A binder for this FlgN family protein from Exiguobacterium faces a mixed surface: a long stretch of helices where leucines and isoleucines lie among charged and polar side chains. It must cover the greasy parts without stranding nearby charges away from water or a partner.

Target sequence: MELIDQLTAEHAALLKLAEEKKQVLIQNDMQRLSQLVKEEPIHLKRIEQLEQQRLAQMGTMTMTEWLQTHPEDVDSMRRLLQTIGQLKVLNELNAELLTQSLHYLNWHLELLIPEADDFTYGQSALDRAHFNRNA

Starting binder, with three helices: MQSILRQKKDIIQEHLNGDGHDNKVYRKYNHLYSLVYDVFESGDDDDDDVLIAALAAYEEALRQLQ

The two are predicted to dock like this:
């Protein structure tokens, strides 16, 4: 069934975007990250359309029932699910990388923009200590 | 420099927390992908019985997306 190979191709396109996203996160290229995130829904819409076509062609048969009368599709279905598994692993890694990047940025921003009162009190406390010693 | 760091944070935060329809759809597909992967992790993906179980999981997850 050609639709199975087309489904695999769209999932493989998502996998390629996920591989590029990993490199973009490592290289800290935020403009490219924003562009990649916008490309993913294009492939998801194609997957949705292909699944509707598959359901129409298979009618009331499940994919496992379809294989009983169409054993030639076994390898295509295996490749689809293998691609999906690879995509899941990489999507999980990328989600972890995004979360870690956010934690780093949050900590960095907190250190670079301390409350002005904390700096003022720290310097004032040091100035008072020196003044009292000299006095 | 702080402006650049805030722009980077906003991009990442929007990606992680985006509530747009397309982001919600992709998160639902990621759940489907996890269910398929969990079946493969439990067995040999070259095994036809594992394939049948993974296909059943795939179709059940698709029904829940509808």
């Amino acid at each position: 069934m050609e639709l199975i190979d087309q489904l695999t191709a769209e999932h493989a396109a998502l996998l390629k975007l996920a591989e590029e996203k990993k490199q973009v996160l490592i290289q800290n290229d935020m403009q490219r990250l924003s562009q990649l995130v916008k490309e993913e829904p294009i492939h998801l819409k194609r997957i949705e359309q292909l699944e509707q076509q598959r359901l129409a062609q298979m009618g009331t048969m499940t994919m496992t029932e379809w294989l009983q009368t169409h054993p030639e599709d076994v390898d295509s279905m295996r490749r689809l699910l293998q691609t999906i598994g690879q995509l899941k692993v990489l999507n999980e890694l990328n989600a972890e990388l995004l979360t870690q990047s956010l934690h780093y940025l949050n900590w960095h921003l907190e250190l670079l923009i301390p409350e002005a009162d904390d700096f003022t009190y720290g310097q004032s406390a040091l100035d008072r200590a020196h003044f009292n010693r000299n006095a | 420099m702080q402006s650049i760091l805030r722009q980077k944070k906003d991009i990442i935060q929007e990606h992680l927390n985006g509530d747009g329809h397309d982001n919600k759809v992709y998160r639902k597909y990621n759940h489907l992908y996890s269910l398929v992967y969990d079946v493969f992790e439990s067995g040999d993906d070259d095994d036809d019985d594992v394939l049948i179980a993974a296909l059943a999981a795939y179709e059940e997850a698709l029904r829940q997306l509808q």

All structures and binding changes here come from computer predictions, with nothing measured. Each candidate makes its substitutions in the best design so far and is compared with it.

Q: Should R6S with Y29F be prioritized? Binder Arg6 grazes target Leu109 and Ile113, while Tyr29, in the second helix, rests on target Leu44 and Ile47.

A: Yes, predicted binding rises, and both substitutions are kept. Ser6 only brushes target Leu109, while Phe29 keeps the old contacts and adds target Glu48. A ring without a hydroxyl may suit this largely greasy patch, though neither change is tested alone.

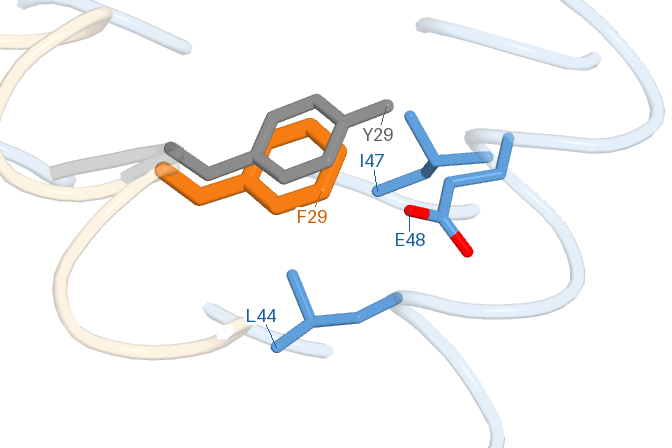
Y29F beside target Leu44, Ile47 and Glu48, with the old side chain gray, the new one orange and target residues blue. Only one of the repeated predictions is pictured each time, with dashes for its possible hydrogen bonds; the text follows the consensus of the predictions, so the two can differ.

Q: How does Q2E, L5P and L62I rank against the best design so far? Binder Gln2 hydrogen-bonds to the backbone of target Leu112, Leu5 lies against target Leu105 and Leu109, and Leu62 meets target Glu51.

A: The best design so far is predicted to bind more strongly. Ile62 keeps its contact, but Glu2 has no lasting partner and Pro5 hardly reaches the leucines. Proline may also disturb the start of the first helix.

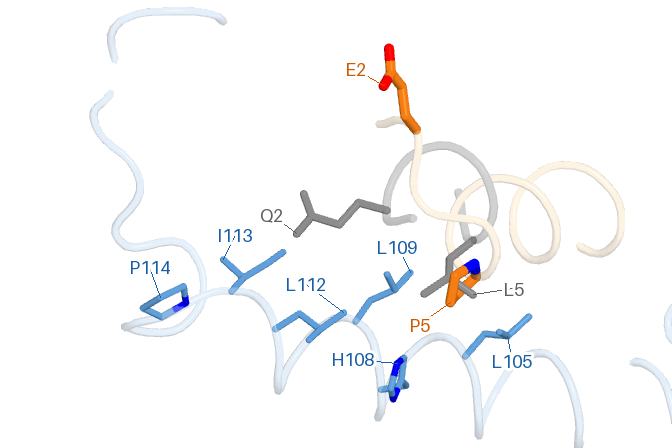
L5P and Q2E near target Leu105, Leu109 and Leu112.

Q: Is K9A, L16V and L51Y positive, negative or null for predicted affinity? Binder Lys9 spans target Leu105, Asn106 and Leu109, hydrogen-bonding to the asparagine. Leu16 covers target Leu98, and Leu51 meets target Arg78.

A: Strongly negative, the model predicts. Ala9 retains only target Leu105, and Val16 scarcely reaches Leu98. Tyr51 adds target Leu81, but shortening two first-helix side chains probably leaves the leucines there poorly covered.

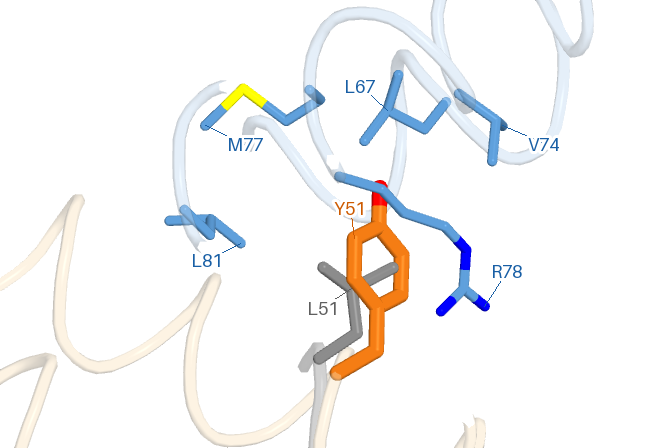
L51Y among target Val74, Arg78 and Leu81.

Q: Does H15V, L16M and D48Y deserve priority? Binder His15 hydrogen-bonds to target Lys21 and touches Val37 and Leu98. Leu16 shares that leucine, and Asp48 forms a salt bridge with target Arg78.

A: No, predicted binding falls. Val15 adds target Leu33 and Met16 adds Leu102, but the hydrogen bond and salt bridge disappear. The extra greasy contact apparently fails to repay those losses.

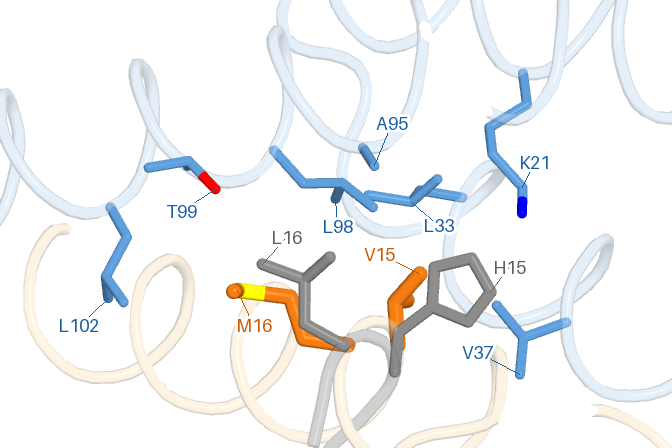
H15V and L16M near target Lys21, Val37, Leu98 and Leu102.

Q: Which is predicted to bind more strongly, the best design so far or L16N, F29R and E59Y? Binder Leu16 covers target Leu98, and Phe29 covers Leu44, Ile47 and Glu48. Glu59, in the third helix, pairs with target Arg54, rests on Thr62 and Met63, and hydrogen-bonds to the Met63 backbone.

A: The best design so far, by a wide predicted margin. The candidate yields no reliable bound arrangement, so its contacts cannot be read. Putting polar groups on greasy patches and removing a charge partner could each contribute.

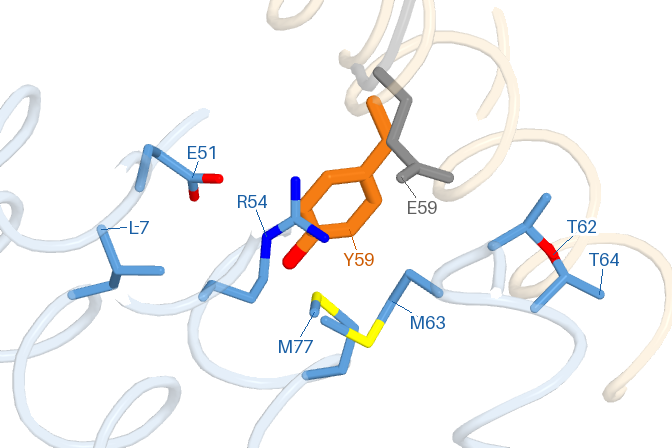
E59Y with target Arg54, Thr62 and Met63.

Q: How does E59D with L62F rate for modelled affinity? Binder Glu59 holds the salt bridge to target Arg54, and Leu62 leans on target Glu51.

A: Very negative, by prediction. Asp59 gains hydrogen bonds to target Thr64 but loses Arg54, while Phe62 adds target Leu55. Aspartate keeps the charge but is one carbon shorter, so reach may matter here.

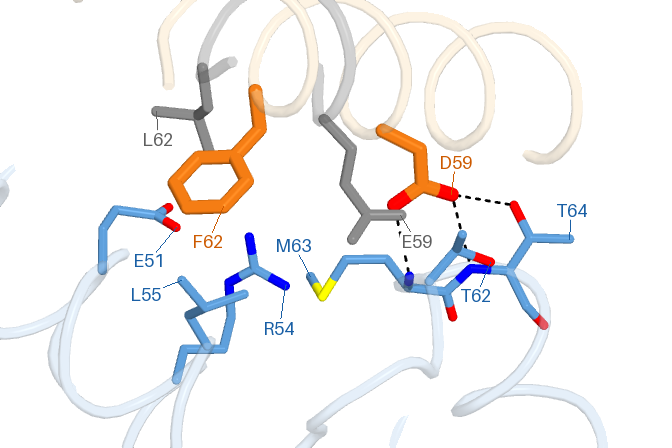
E59D and L62F near target Glu51, Arg54, Leu55 and Thr64.

Q: Should L5S, Q13E and Y26V be prioritized? Binder Leu5 touches target Leu105 and Leu109, and Gln13 touches Leu102. Tyr26 hydrogen-bonds to target Lys21 and lies on Glu40 and Leu44.

A: Yes, binding is predicted to rise, and all three carry forward. Ser5 keeps only target Leu109, Glu13 grazes Leu102, and Val26 keeps Leu44. These reduced contacts do not explain the gain, although binder Lys8 and Ile11 now settle against target Asn28 and Met30, respectively.

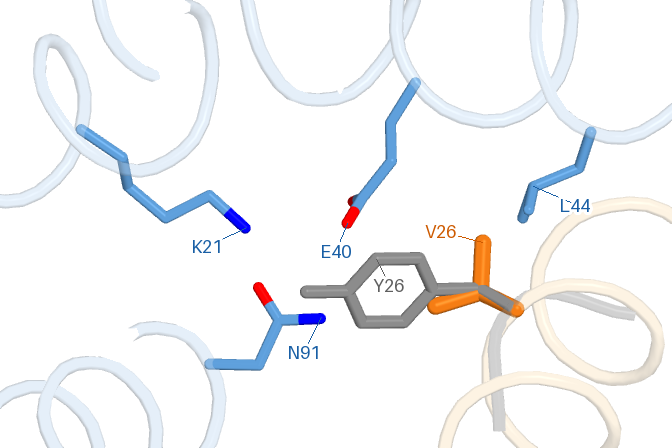
Y26V beside target Lys21, Glu40 and Leu44.

Q: Where does K9R, H15Y and L51I rank? Binder Lys9 lies across target Leu105, Asn106 and Leu109. His15 bonds to target Lys21 and touches Val37 and Leu98, while Leu51 contacts target Arg78 and Leu81.

A: The candidate appears stronger in the model and becomes the best design so far. Arg9 loses the hydrogen bond to target Asn106 but adds Leu102. Tyr15 keeps the histidine's partners and also bonds to target Glu40, and Ile51 adds Val74. Each reaches more of the target, so the gain may be shared.

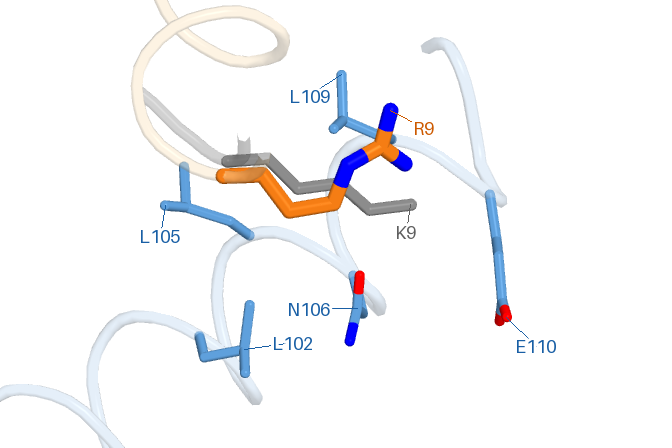
K9R along target Leu102, Leu105, Asn106 and Leu109.

Q: Is R9I, F29L and D48N positive, negative or null? Binder Arg9 covers target Leu102, Leu105, Asn106 and Leu109. Phe29 covers target Leu44, Ile47 and Glu48, and Asp48 now only brushes target Val74 and Arg78.

A: The predicted effect is strongly negative. Ile9 misses target Asn106, Leu29 retains only Leu44, and Asn48 just grazes Val74. Being hydrophobic seems insufficient at 9 and 29, where reach and shape probably count too.

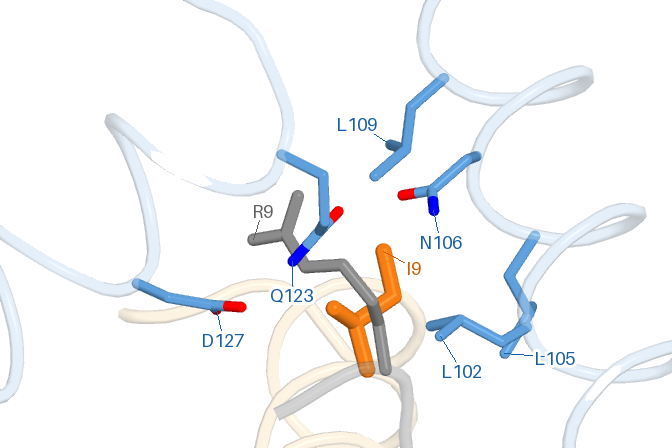
R9I facing target Leu102, Leu105, Asn106 and Leu109.

Q: Is V25R, N30Q and F40L worth prioritizing? Binder Val25 touches target Leu44, Asn30 hydrogen-bonds to target Asn91, and Phe40 rests on target Leu81 and Gln82.

A: Not particularly, since predicted binding is about unchanged, and the candidate is set aside. Arg25 makes a salt bridge with target Glu48 but approaches the like charge of Lys45. Gln30 loses the hydrogen bond, and Leu40 keeps only target Leu81. Gains and losses may cancel.

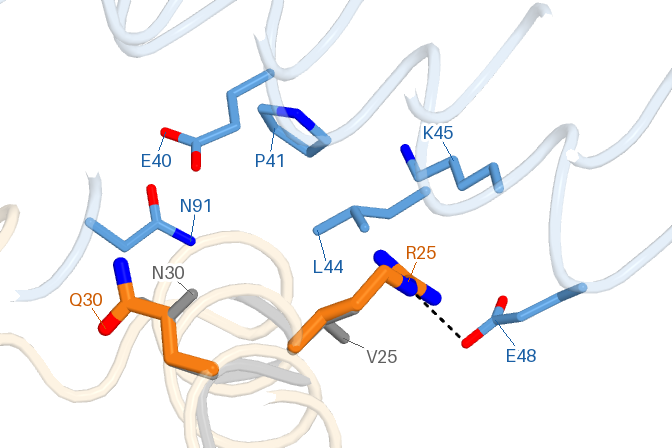
V25R and N30Q near target Leu44, Lys45, Glu48 and Asn91.

Q: How does N17S, F40M and E59K rank? Binder Asn17 skims target Leu102, Phe40 covers target Leu81 and Gln82, and Glu59 pairs with target Arg54.

A: The best design so far is expected to bind much more strongly. The model cannot place the candidate with confidence. Repulsion between Lys59 and target Arg54 is a plausible cause, but the other substitutions may contribute.

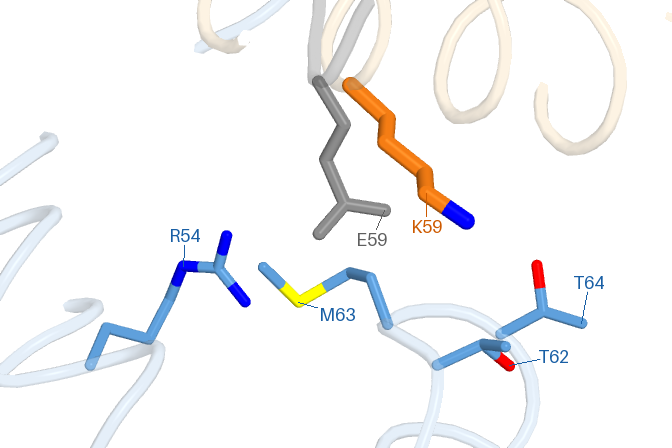
E59K with target Arg54, Thr62, Met63 and Thr64.

Q: How does N17Q with D22Y rate? Binder Asn17 has little contact with target Leu102, while Asp22 sits against target Pro41 and forms a salt bridge with Lys45.

A: Heavily negative for predicted affinity. Gln17 remains marginal, and Tyr22 keeps target Pro41 but cannot supply the charge. The missing salt bridge is the likeliest explanation.

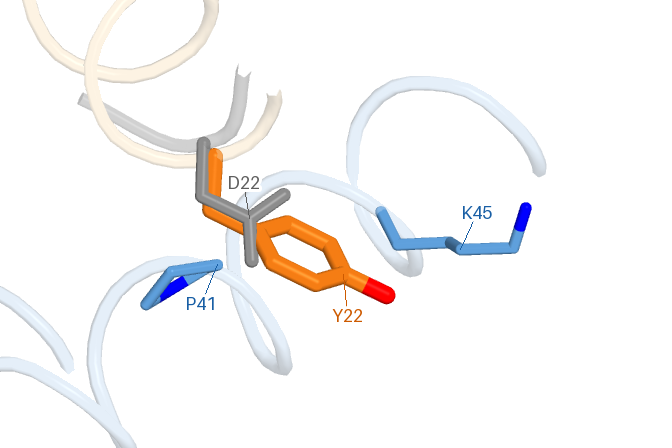
D22Y beside target Pro41 and Lys45.

Q: Should R9Q with D46A take priority? Binder Arg9 stretches from target Leu102 to Leu109, and Asp46, in a loop, grazes target Arg78.

A: No, modelled binding falls. Gln9 hydrogen-bonds to target Asn106 but gives up Leu102. Ala46 remains peripheral, though neighboring binder Asp45 loses its backbone bond to target Arg78. Either loss could matter.

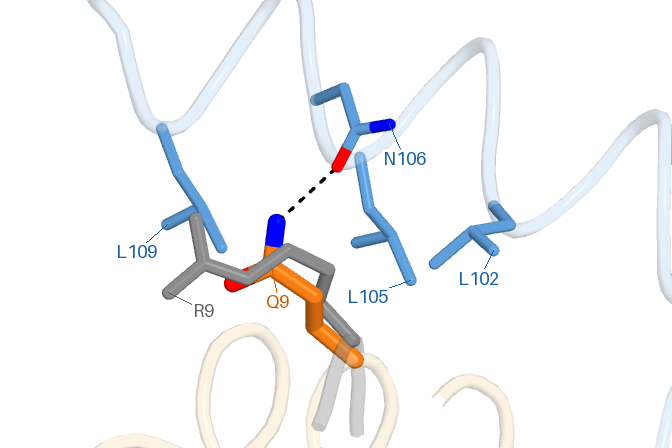
R9Q near target Leu102, Leu105, Asn106 and Leu109.

Q: Which is expected to be stronger, the best design so far or S5T, F29Y and N30H? Binder Ser5 lightly touches target Leu105, His108 and Leu109. Phe29 covers target Leu44, Ile47 and Glu48, and Asn30 bonds to target Asn91.

A: Neither; they look equivalent in the model, so nothing is adopted. Thr5 settles on target His108 and Leu109, and His30 bonds to both Glu40 and Asn91. These gains may offset Tyr29 retaining only target Leu44.

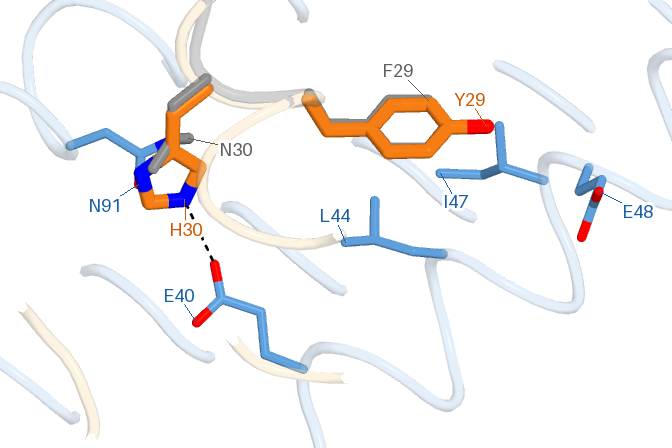
F29Y and N30H near target Glu40, Leu44, Ile47 and Asn91.

Q: Is K8E with F29G positive, negative or null? Binder Lys8 hydrogen-bonds to target Asn28 and lies against Met30 and Leu105. Phe29 occupies the patch around target Leu44.

A: Negative, most likely, going by the prediction. Glu8 keeps only target Met30, and Gly29 hardly contacts Leu44. Glycine leaves the patch exposed and may also loosen the binder's helix.

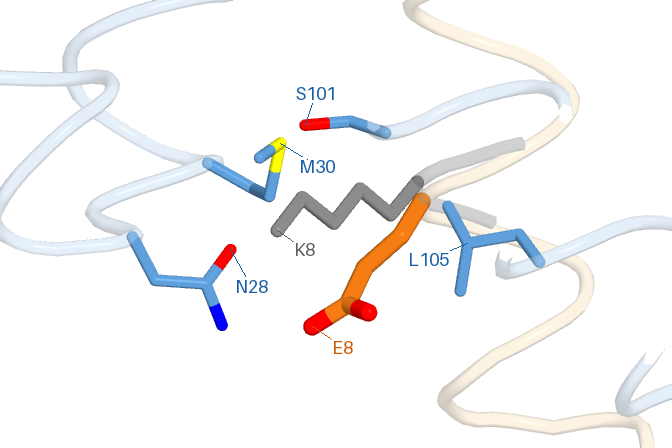
K8E near target Asn28, Met30 and Leu105.

Q: Does I12L with Y33E merit priority? Binder Ile12 sits on target Leu98 and Leu102. Tyr33 hydrogen-bonds to target His11 and nestles against Ile84, Leu87 and Lys88.

A: No, predicted binding falls sharply. Leu12 trades target Leu98 for Met30 and Ser101. Glu33 loses His11 and bonds to target Asn91, which binder Asn30 releases. A carboxylate in this largely greasy pocket probably pays dearly for shedding water.

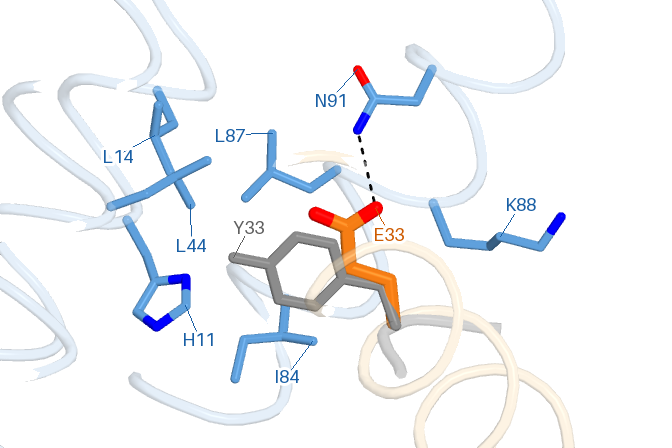
Y33E among target His11, Ile84, Leu87, Lys88 and Asn91.

Q: Where does Y15K, F29Y and F40I rank? Binder Tyr15 bonds to target Lys21 and Glu40 while covering Val37 and Leu98. Phe29 lies on target Leu44, Ile47 and Glu48, and Phe40 on Leu81 and Gln82.

A: Far below the best design so far in predicted binding. Lys15 pairs with target Glu40 but loses Leu98 and nears the positive Lys21. Tyr29 keeps the ring's contacts, and Ile40 loses target Gln82. Similar changes at 29 and 40 appeared in neutral candidates, so suspicion falls mainly on Lys15.

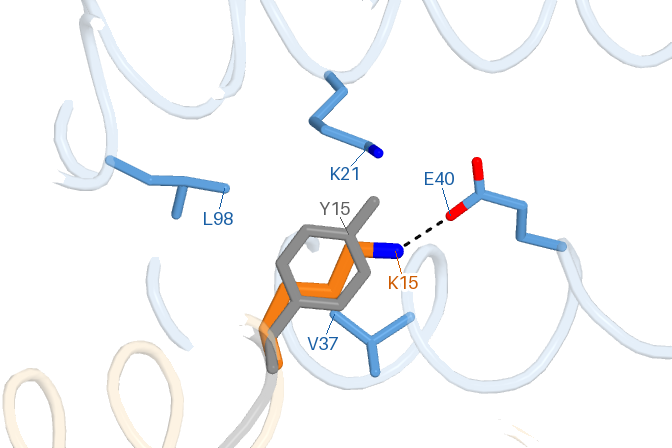
Y15K near target Lys21, Val37, Glu40 and Leu98.

Q: How does F29Y, D48N and E59H rate? Binder Phe29 covers the target's Leu44 patch, Asp48 skims target Val74 and Arg78, and Glu59 engages target Arg54 and the Met63 backbone.

A: Strongly negative, as computed. Tyr29 preserves the contacts, and Asn48 bonds to target Arg78. His59 shifts onto target Leu55, Met58 and Met63, giving up both the salt bridge and the backbone bond, which probably explains much of the drop.

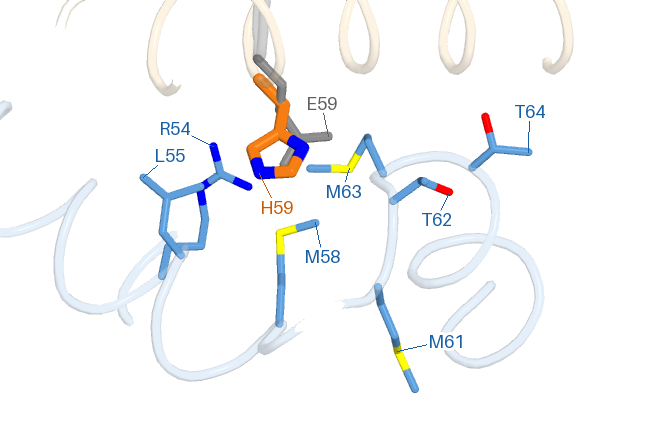
E59H near target Arg54, Leu55, Met58 and Met63.

Q: Should F29T with E59Q be prioritized? Binder Phe29 spans target Leu44, Ile47 and Glu48, while Glu59 links target Arg54 with the Met63 backbone.

A: No, binding is expected to fall. Thr29 reaches only target Leu44. Gln59 keeps the backbone bond but loses the salt bridge, suggesting that glutamate's length without its charge is insufficient, though the lost ring may also matter.

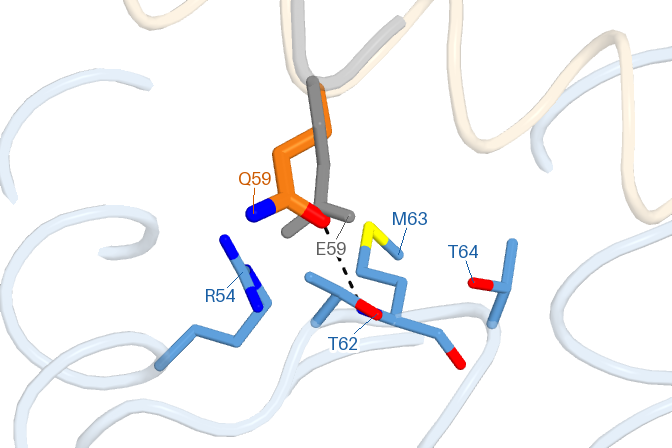
E59Q beside target Arg54, Thr62 and Met63.

The best design overall carries L5S, R6S, K9R, Q13E, H15Y, Y26V, Y29F and L51I. It is predicted to bind far more strongly than the starting binder, with a confidently modelled interface.

Final sequence: MQSISSQKRDIIEEYLNGDGHDNKVVRKFNHLYSLVYDVFESGDDDDDDVIIAALAAYEEALRQLQ

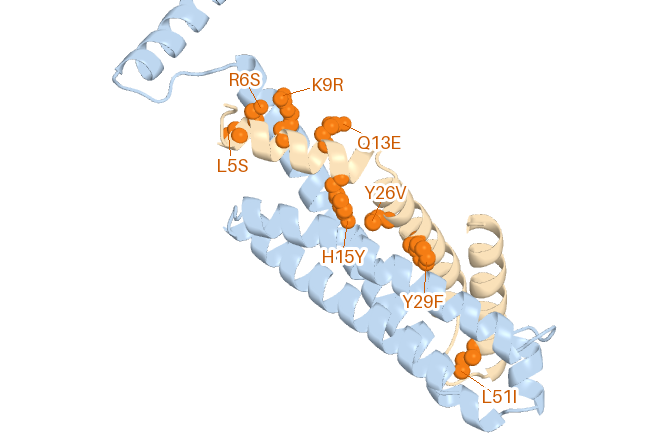
The whole final complex, with the target pale blue, the binder pale orange and side chains that differ from the start as orange spheres.

The predictions favor contact from all three binder helices, though substitutions made in groups leave individual roles inferred. In the first helix, they favor long side chains at 8 and 9, with lysine reaching target Asn28 and arginine lying across Leu102 to Leu109. Ile12 and Leu16 cover target Leu98, and Tyr15 combines a ring with hydrogen bonds to target Lys21 and Glu40. Small serines suffice at 5 and 6.

In the second helix, they favor aspartate at 22 for target Lys45, compact valine at 26, an aromatic ring at 29 over target Leu44 and Ile47, and tyrosine at 33 between target His11 and Ile84. In the third, they favor isoleucine at 51 near target Val74 and Leu81, and glutamate at 59, with the length and charge to join target Arg54 and the Met63 backbone.

They disfavor replacing the acids at 22 and 59, shrinking the side chains at 9 or 29, putting charge into the pocket at 33, and placing a positive group at 15 beside target Lys21.